Scientist: A lysine on one of the target's strands, between a methionine and a glutamate on the protein's surface, meets several binder side chains at once. The target is an HTH hxlR-type domain-containing protein from the Bacteroidota/Chlorobiota group.

Its sequence is: MRKESSTNLENEVQINASCGMAYTLDLIGGRWKPTILWRLLNYGSLRYSKLRKSMPNVSERILILQLRELENDGLVNRMIYPEVPPRVEYKLTELGLRLEPVLRLLSDWGDANRPTGD

The starting binder, a nanobody numbered sequentially along its chain, is: QVQLQESGGGLVQAGGSLRLSCAASGSTGSIYYMGWYRQAPGKLRELVAAIRSSGYTSYADSVKGRFTISRDNAKNTVYLQMNSLKAEDTAVYYCNADFARGKIHYSYWGQGTQVTVSS

Colleague: That lysine is the target's Lys91, and the site spans strands, loops and neighbouring helices. All structures and binding effects here are computed, not measured.

Scientist: The first trial combines Tyr33Ile in CDR1, Arg52Tyr in CDR2 and Tyr108Asn in CDR3. The original residues touch the target's Lys91, Leu92 and Glu94, and Pro82, respectively. Does this reduce predicted binding?

Colleague: Yes, sharply. The variant has no reliable pose, so the three effects cannot be separated.

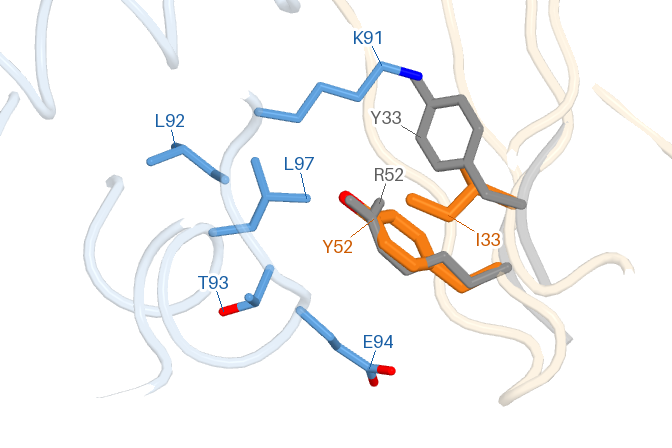
Arg52Tyr and Tyr33Ile overlaid on the earlier pose near target Lys91 and Glu94, with old side chains gray, new ones orange and target residues blue. Each close-up shows one of several predicted models, with close polar atoms joined by dashes; some don't hold up in repeat predictions, and the text doesn't count them.

Scientist: CDR3's Ser107 lies against the target's Met79 and Tyr81 and bonds backbone to backbone with Ile80. True or false: Ser107Ile would cost predicted binding.

Colleague: True, a great deal, and no convincing complex emerges. A bulky, branched side chain may not fit where the backbones come so close.

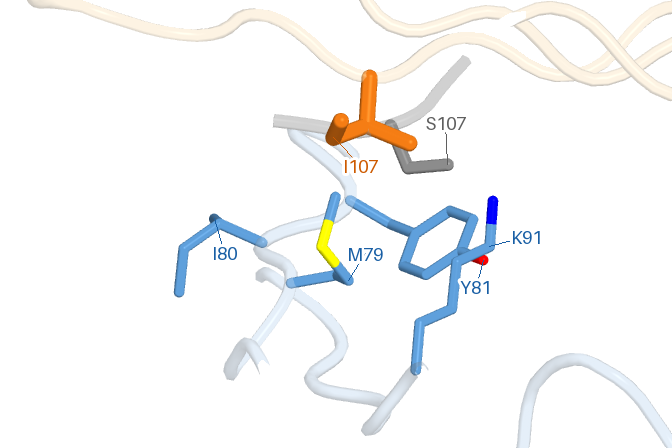
Ser107Ile overlaid on the earlier pose beside target Met79, Ile80 and Tyr81.

Scientist: Ser54 in CDR2 hydrogen-bonds to the target's Glu94. I need a binder at least as good as the current lead, still the starting design. Does Ser54Pro clear that bar?

Colleague: No, it is predicted to fall far short, with no dependable pose. Proline's rigid ring and missing backbone NH may distort the loop.

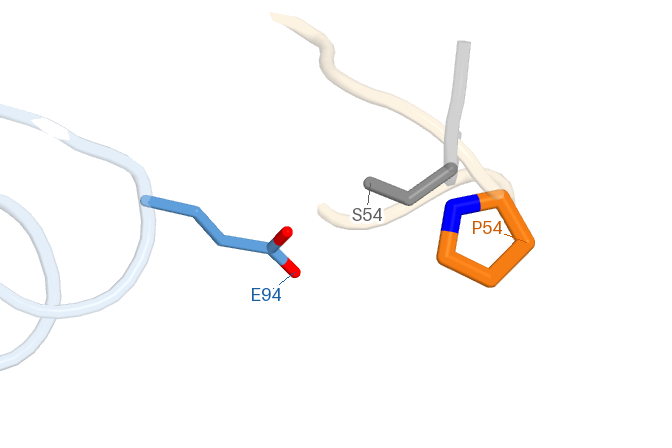
Ser54Pro near target Glu94.

Scientist: Would the binder do better or worse if that same serine, Glu94's partner, undergoes Ser54Arg?

Colleague: Better, by prediction, so this becomes the current lead. Arg54 makes no lasting contact, and the binder's Tyr56 leaves Glu94. A positive charge near the glutamate might help, but the contacts don't explain the gain.

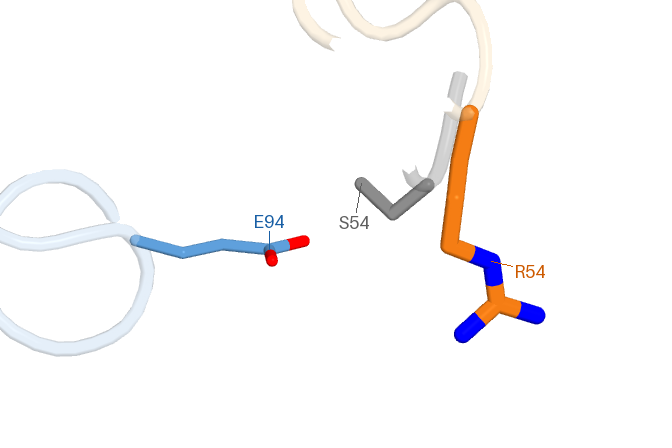
Ser54Arg near target Glu94.

Scientist: The binder's Arg52 now simply rests on the target's Glu94. Does the Arg52Thr variant bind less well than the current lead?

Colleague: Yes, less well in the model. Thr52 keeps that contact and adds a hydrogen bond, while the binder's Tyr33 settles against target Lys91 and Leu97. But framework Tyr37 loses target Ser45. That shift, or the lost positive charge, may outweigh the gains in this setting.

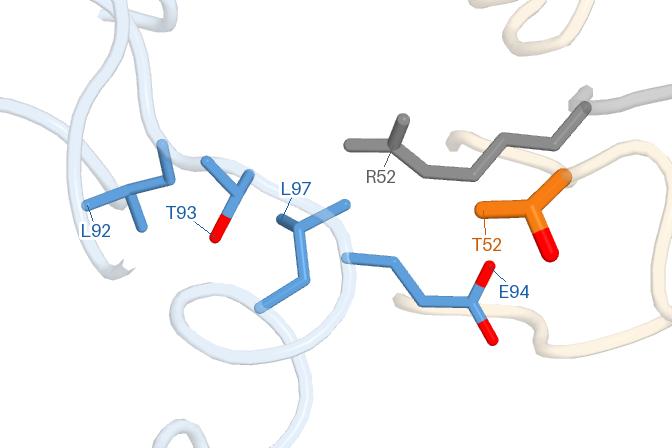
Arg52Thr beside target Leu92, Glu94 and Leu97.

Scientist: In the current lead, Tyr33 only grazes the target's Lys91. Choose one label for Tyr33Ile alone: beneficial, detrimental or neutral.

Colleague: Detrimental, and heavily so in the prediction, which finds no settled pose. So faint a contact hardly explains that. The ring may support the surrounding loops in this design.

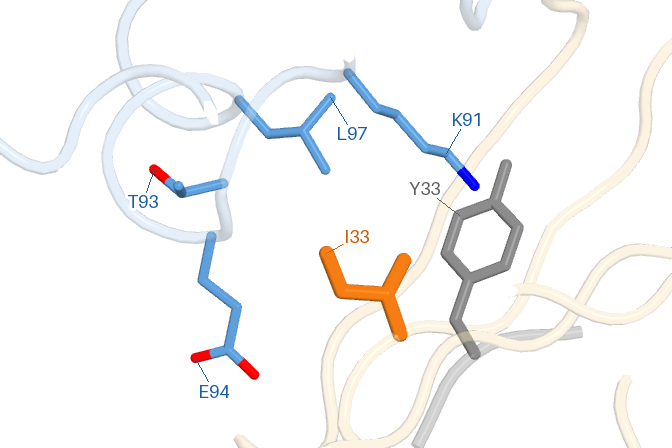
Tyr33Ile near target Lys91, Thr93 and Leu97.

Scientist: Next come Tyr33Arg and, in CDR3, Ile104Thr and Tyr106Pro. Tyr33 brushes the target's Lys91, Ile104 brushes its Ile80, and Tyr106 sits against Ile80. Is predicted binding reduced?

Colleague: Yes, greatly, leaving no credible pose. Arginine could repel Lys91, and proline could bend the CDR3 stretch that follows the target's strand, but neither is tested alone.

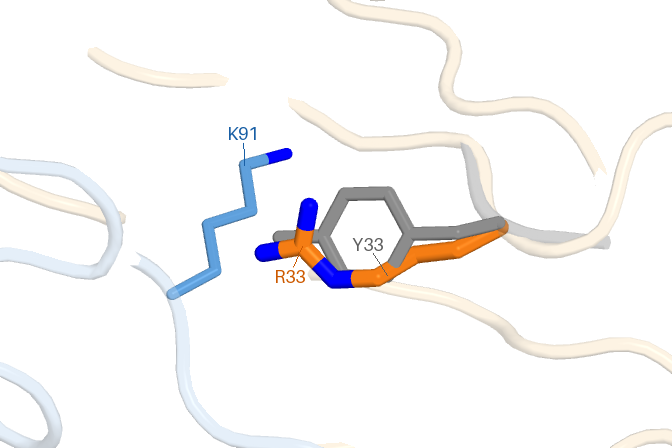
Tyr33Arg overlaid on the earlier pose near target Lys91.

Scientist: The binder's Tyr56 has no steady partner. Its Asp98 touches target Met79 and forms a salt bridge with Lys91, while His105 touches Asn77 and Met79 and bonds to Ile80's backbone. True or false: Tyr56Phe, Asp98Glu and His105Leu together would cost binding.

Colleague: True, the predicted loss is large and the pose uncertain. Glutamate keeps the charge but may overreach, and leucine removes a polar ring beside Asn77. Any of the three could be responsible.

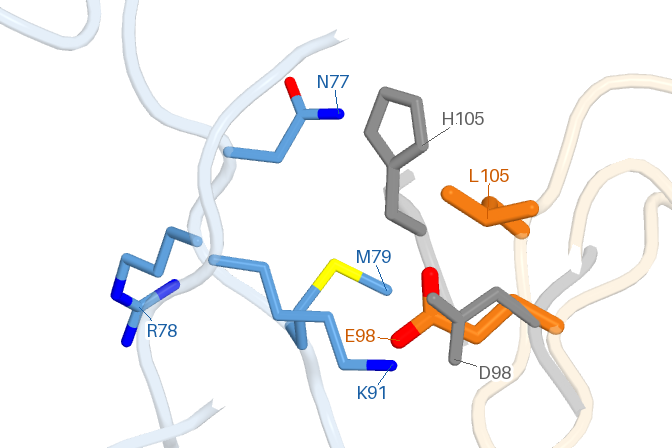
His105Leu and Asp98Glu overlaid on the earlier pose near target Asn77, Met79 and Lys91.

Scientist: Back to the binder's Arg52, against target Glu94. Does Arg52Trp at least match the current lead?

Colleague: No, it is modelled as far weaker and finds no clear placement. A broad, rigid ring probably fits poorly where flexible arginine can bend aside.

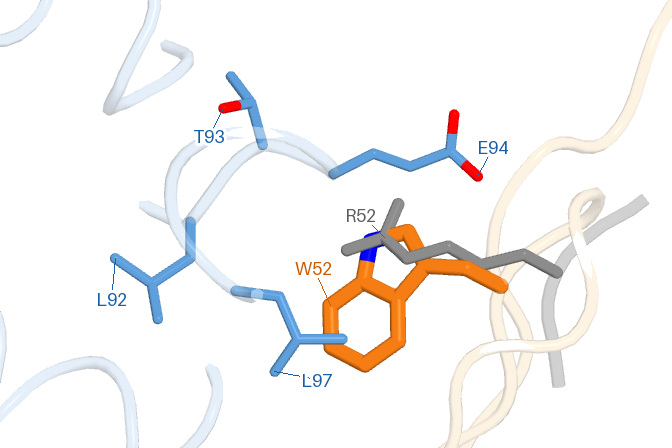
Arg52Trp beside target Leu92, Glu94 and Leu97.

Scientist: Consider Tyr33Glu, His105Leu and Ser107Gly. The tyrosine skims target Lys91, and the other two touch Met79 and pair with Ile80's backbone. Better or worse?

Colleague: Much worse, apparently, with no trustworthy pose predicted. Glutamate might seem a natural partner for Lys91, but any benefit is hidden in this combination.

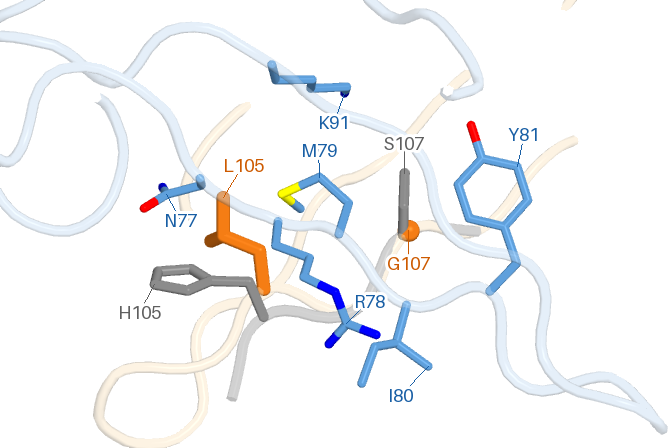
His105Leu and Ser107Gly overlaid on the earlier pose along target Asn77 to Tyr81.

Scientist: Now Tyr33Arg, Arg52Asn and His105Asp, replacing residues beside the target's Lys91, Glu94, and Asn77 and Met79, respectively. Does this variant bind less well?

Colleague: Yes, far less well by computation, and it has no reliable pose. Charge changes at all three positions, so the cause stays open, though aspartate seems a poor neighbour for the nonpolar Met79.

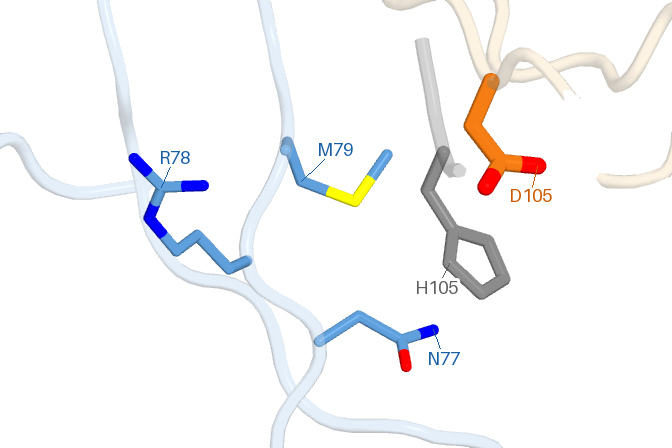
His105Asp overlaid on the earlier pose near target Asn77, Arg78 and Met79.

Scientist: Take Arg52Thr, Ser58Tyr and Ser107Gly. Arg52 leans on target Glu94, CDR2's Ser58 has no regular partner, and Ser107 contacts Met79 and Ile80. Beneficial, detrimental or neutral?

Colleague: Beneficial in the prediction, making this the current lead. Thr52 hydrogen-bonds to Glu94, Tyr58 reaches the target's Leu41, Leu97 and Glu100, and Gly107 keeps the backbone bond to Ile80. The binder's Tyr56 also comes to rest on Glu94 and Arg98, although some framework contacts go. An aromatic ring covering two leucines is an appealing explanation, but it isn't isolated. Since Arg52Thr alone scores as a setback, the gain seems to need at least one of its companions.

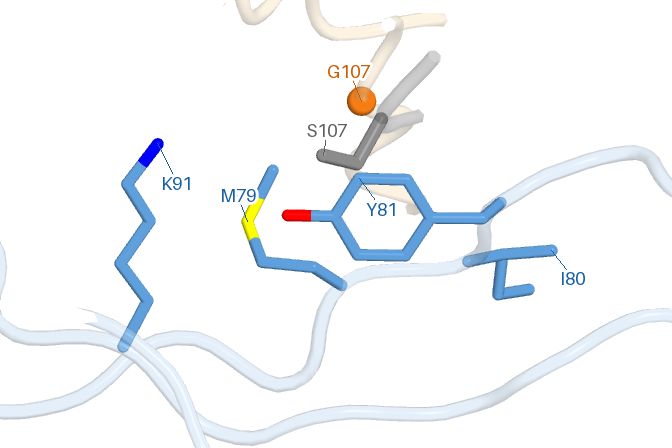
Ser107Gly beside target Met79, Ile80 and Tyr81.

Scientist: In this design, Tyr33 lies against target Lys91, Arg54 forms a salt bridge with Glu94, and Ile104 contacts Ile80. Do Tyr33Ile, Arg54Ser and Ile104Thr reduce predicted binding?

Colleague: No, they increase it, and all three carry into the current lead. Ile33 meets target Thr93, Ser54 hydrogen-bonds to Glu94, and Thr104 only skims Ile80. The binder's Tyr37 and Asn96 gain hydrogen bonds to the target's Gly44 backbone and Tyr81, respectively. No single replacement can take the credit, but Tyr33Ile was very damaging in an earlier setting. Perhaps the remodelled CDR2 now accommodates a smaller neighbour.

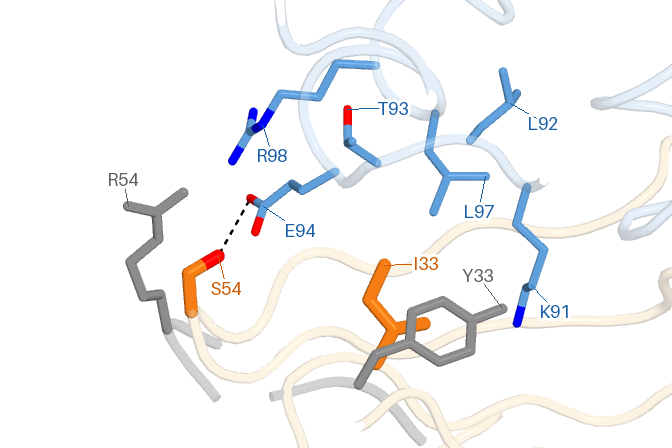
Tyr33Ile and Arg54Ser near target Lys91, Thr93 and Glu94.

Scientist: CDR1's Tyr32 hydrogen-bonds to target Asn77, Ile33 touches Thr93, and Tyr56 covers Glu94, Leu97 and Arg98. True or false: Tyr32Phe, Ile33Val and Tyr56Glu would cost binding.

Colleague: True, a steep loss is predicted, with no convincing complex. Phenylalanine lacks the bonding hydroxyl, valine has less reach, and glutamate puts a negative charge beside Glu94. Each could contribute.

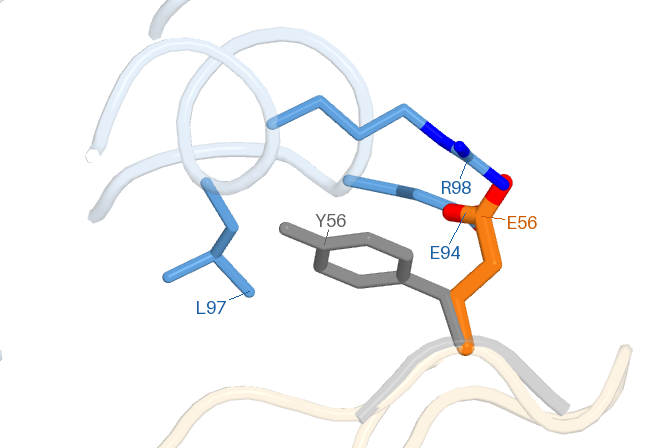
Tyr56Glu overlaid on the earlier pose near target Glu94, Leu97 and Arg98.

Scientist: Ala100 in CDR3 has no consistent contact with the target. Does Ala100Ser meet the current lead's standard?

Colleague: Yes, it roughly matches it in the prediction. Serine finds no partner either, which probably explains the indifference. The current lead keeps alanine.

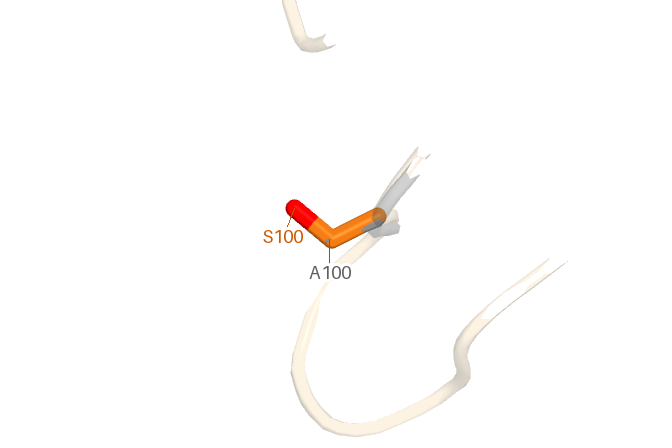
Ala100Ser, with no target residue close enough to be drawn.

Scientist: The binder's Ile33 touches target Thr93, Tyr58 covers Leu41, Leu97 and Glu100, and His105 lies along Asn77, Met79 and Ile80. Better or worse after Ile33Glu, Tyr58Asn and His105Thr?

Colleague: Far worse, the model suggests, and no dependable pose appears. The variant gives up nonpolar or ring surface at each position, which may strip too much packing at once.

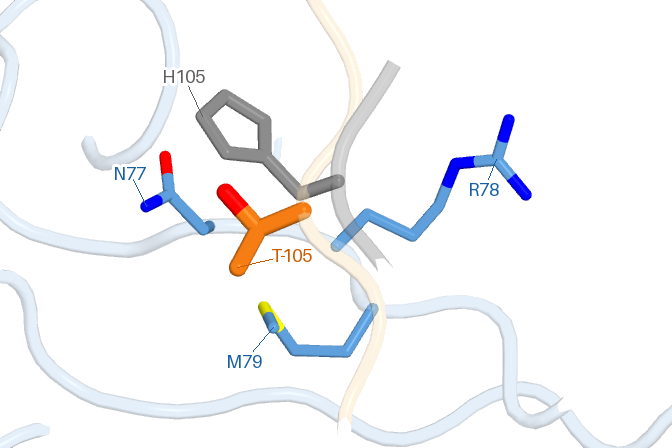
His105Thr overlaid on the earlier pose near target Asn77, Arg78 and Met79.

Scientist: Tyr56 rests on the target helix bearing Glu94, Asp98 pairs with target Lys91, and Gly107 bonds to Ile80's backbone. With Tyr56Trp, Asp98Glu and Gly107Glu, does the variant bind less well?

Colleague: Yes, much less well by prediction, with no settled pose. All three side chains grow, so crowding is plausible, and a large residue at 107 echoes the trouble with isoleucine there.

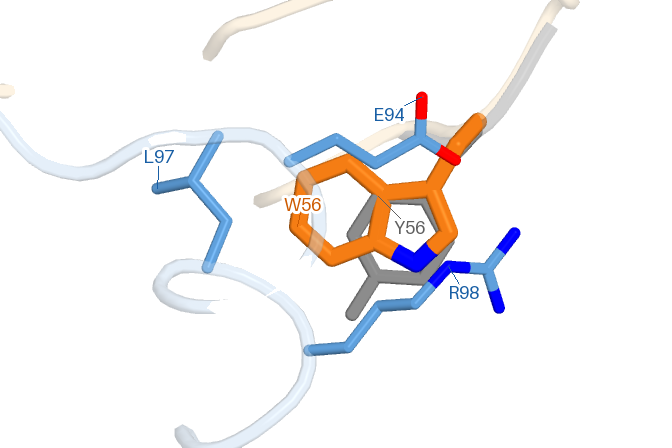
Tyr56Trp overlaid on the earlier pose near target Glu94, Leu97 and Arg98.

Scientist: Which design comes out best overall?

Colleague: The one carrying Tyr33Ile, Arg52Thr, Ser58Tyr, Ile104Thr and Ser107Gly, with position 54 back at serine. It is predicted to bind far better than the start, through a confidently modelled interface.

Its sequence is: QVQLQESGGGLVQAGGSLRLSCAASGSTGSIYIMGWYRQAPGKLRELVAAITSSGYTYYADSVKGRFTISRDNAKNTVYLQMNSLKAEDTAVYYCNADFARGKTHYGYWGQGTQVTVSS

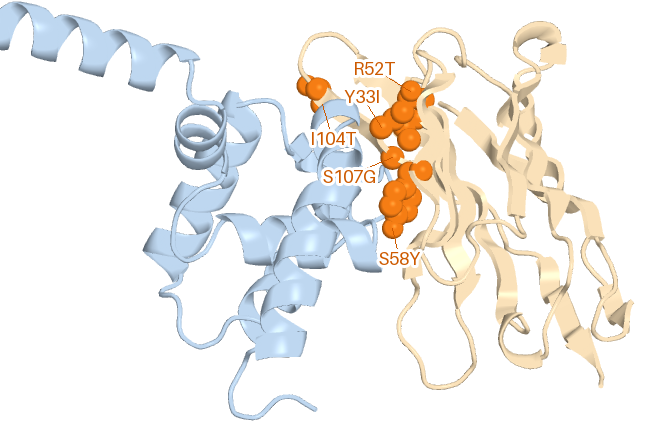
The final complex, with the target pale blue, the binder pale orange and side chains that differ from the start as orange spheres.

Scientist: So what does this target want from a binder?

Colleague: Along the target's strand, the predictions favor close backbone pairing with Ile80 through binder positions 105 and 107, with glycine or serine at 107. His105 lies over target Asn77 and Met79, while the binder's Asp98 and Asn96 hold Lys91. Every variant altering 98 or 105 fares badly, though always with other replacements present.

On the helical side, they favor small hydroxyl side chains at 52 and 54 for target Glu94, in company with tyrosines at 56 and 58 over Leu97 and its neighbours. Isoleucine at 33 and threonine at 52 are favored only in combination. The binder's framework contributes too, with Asp61 and Lys64 forming salt bridges to target Arg104 and Glu100.

The predictions argue against bulk at 107, large rings at 52 and proline at 54, and less firmly against charge at 33.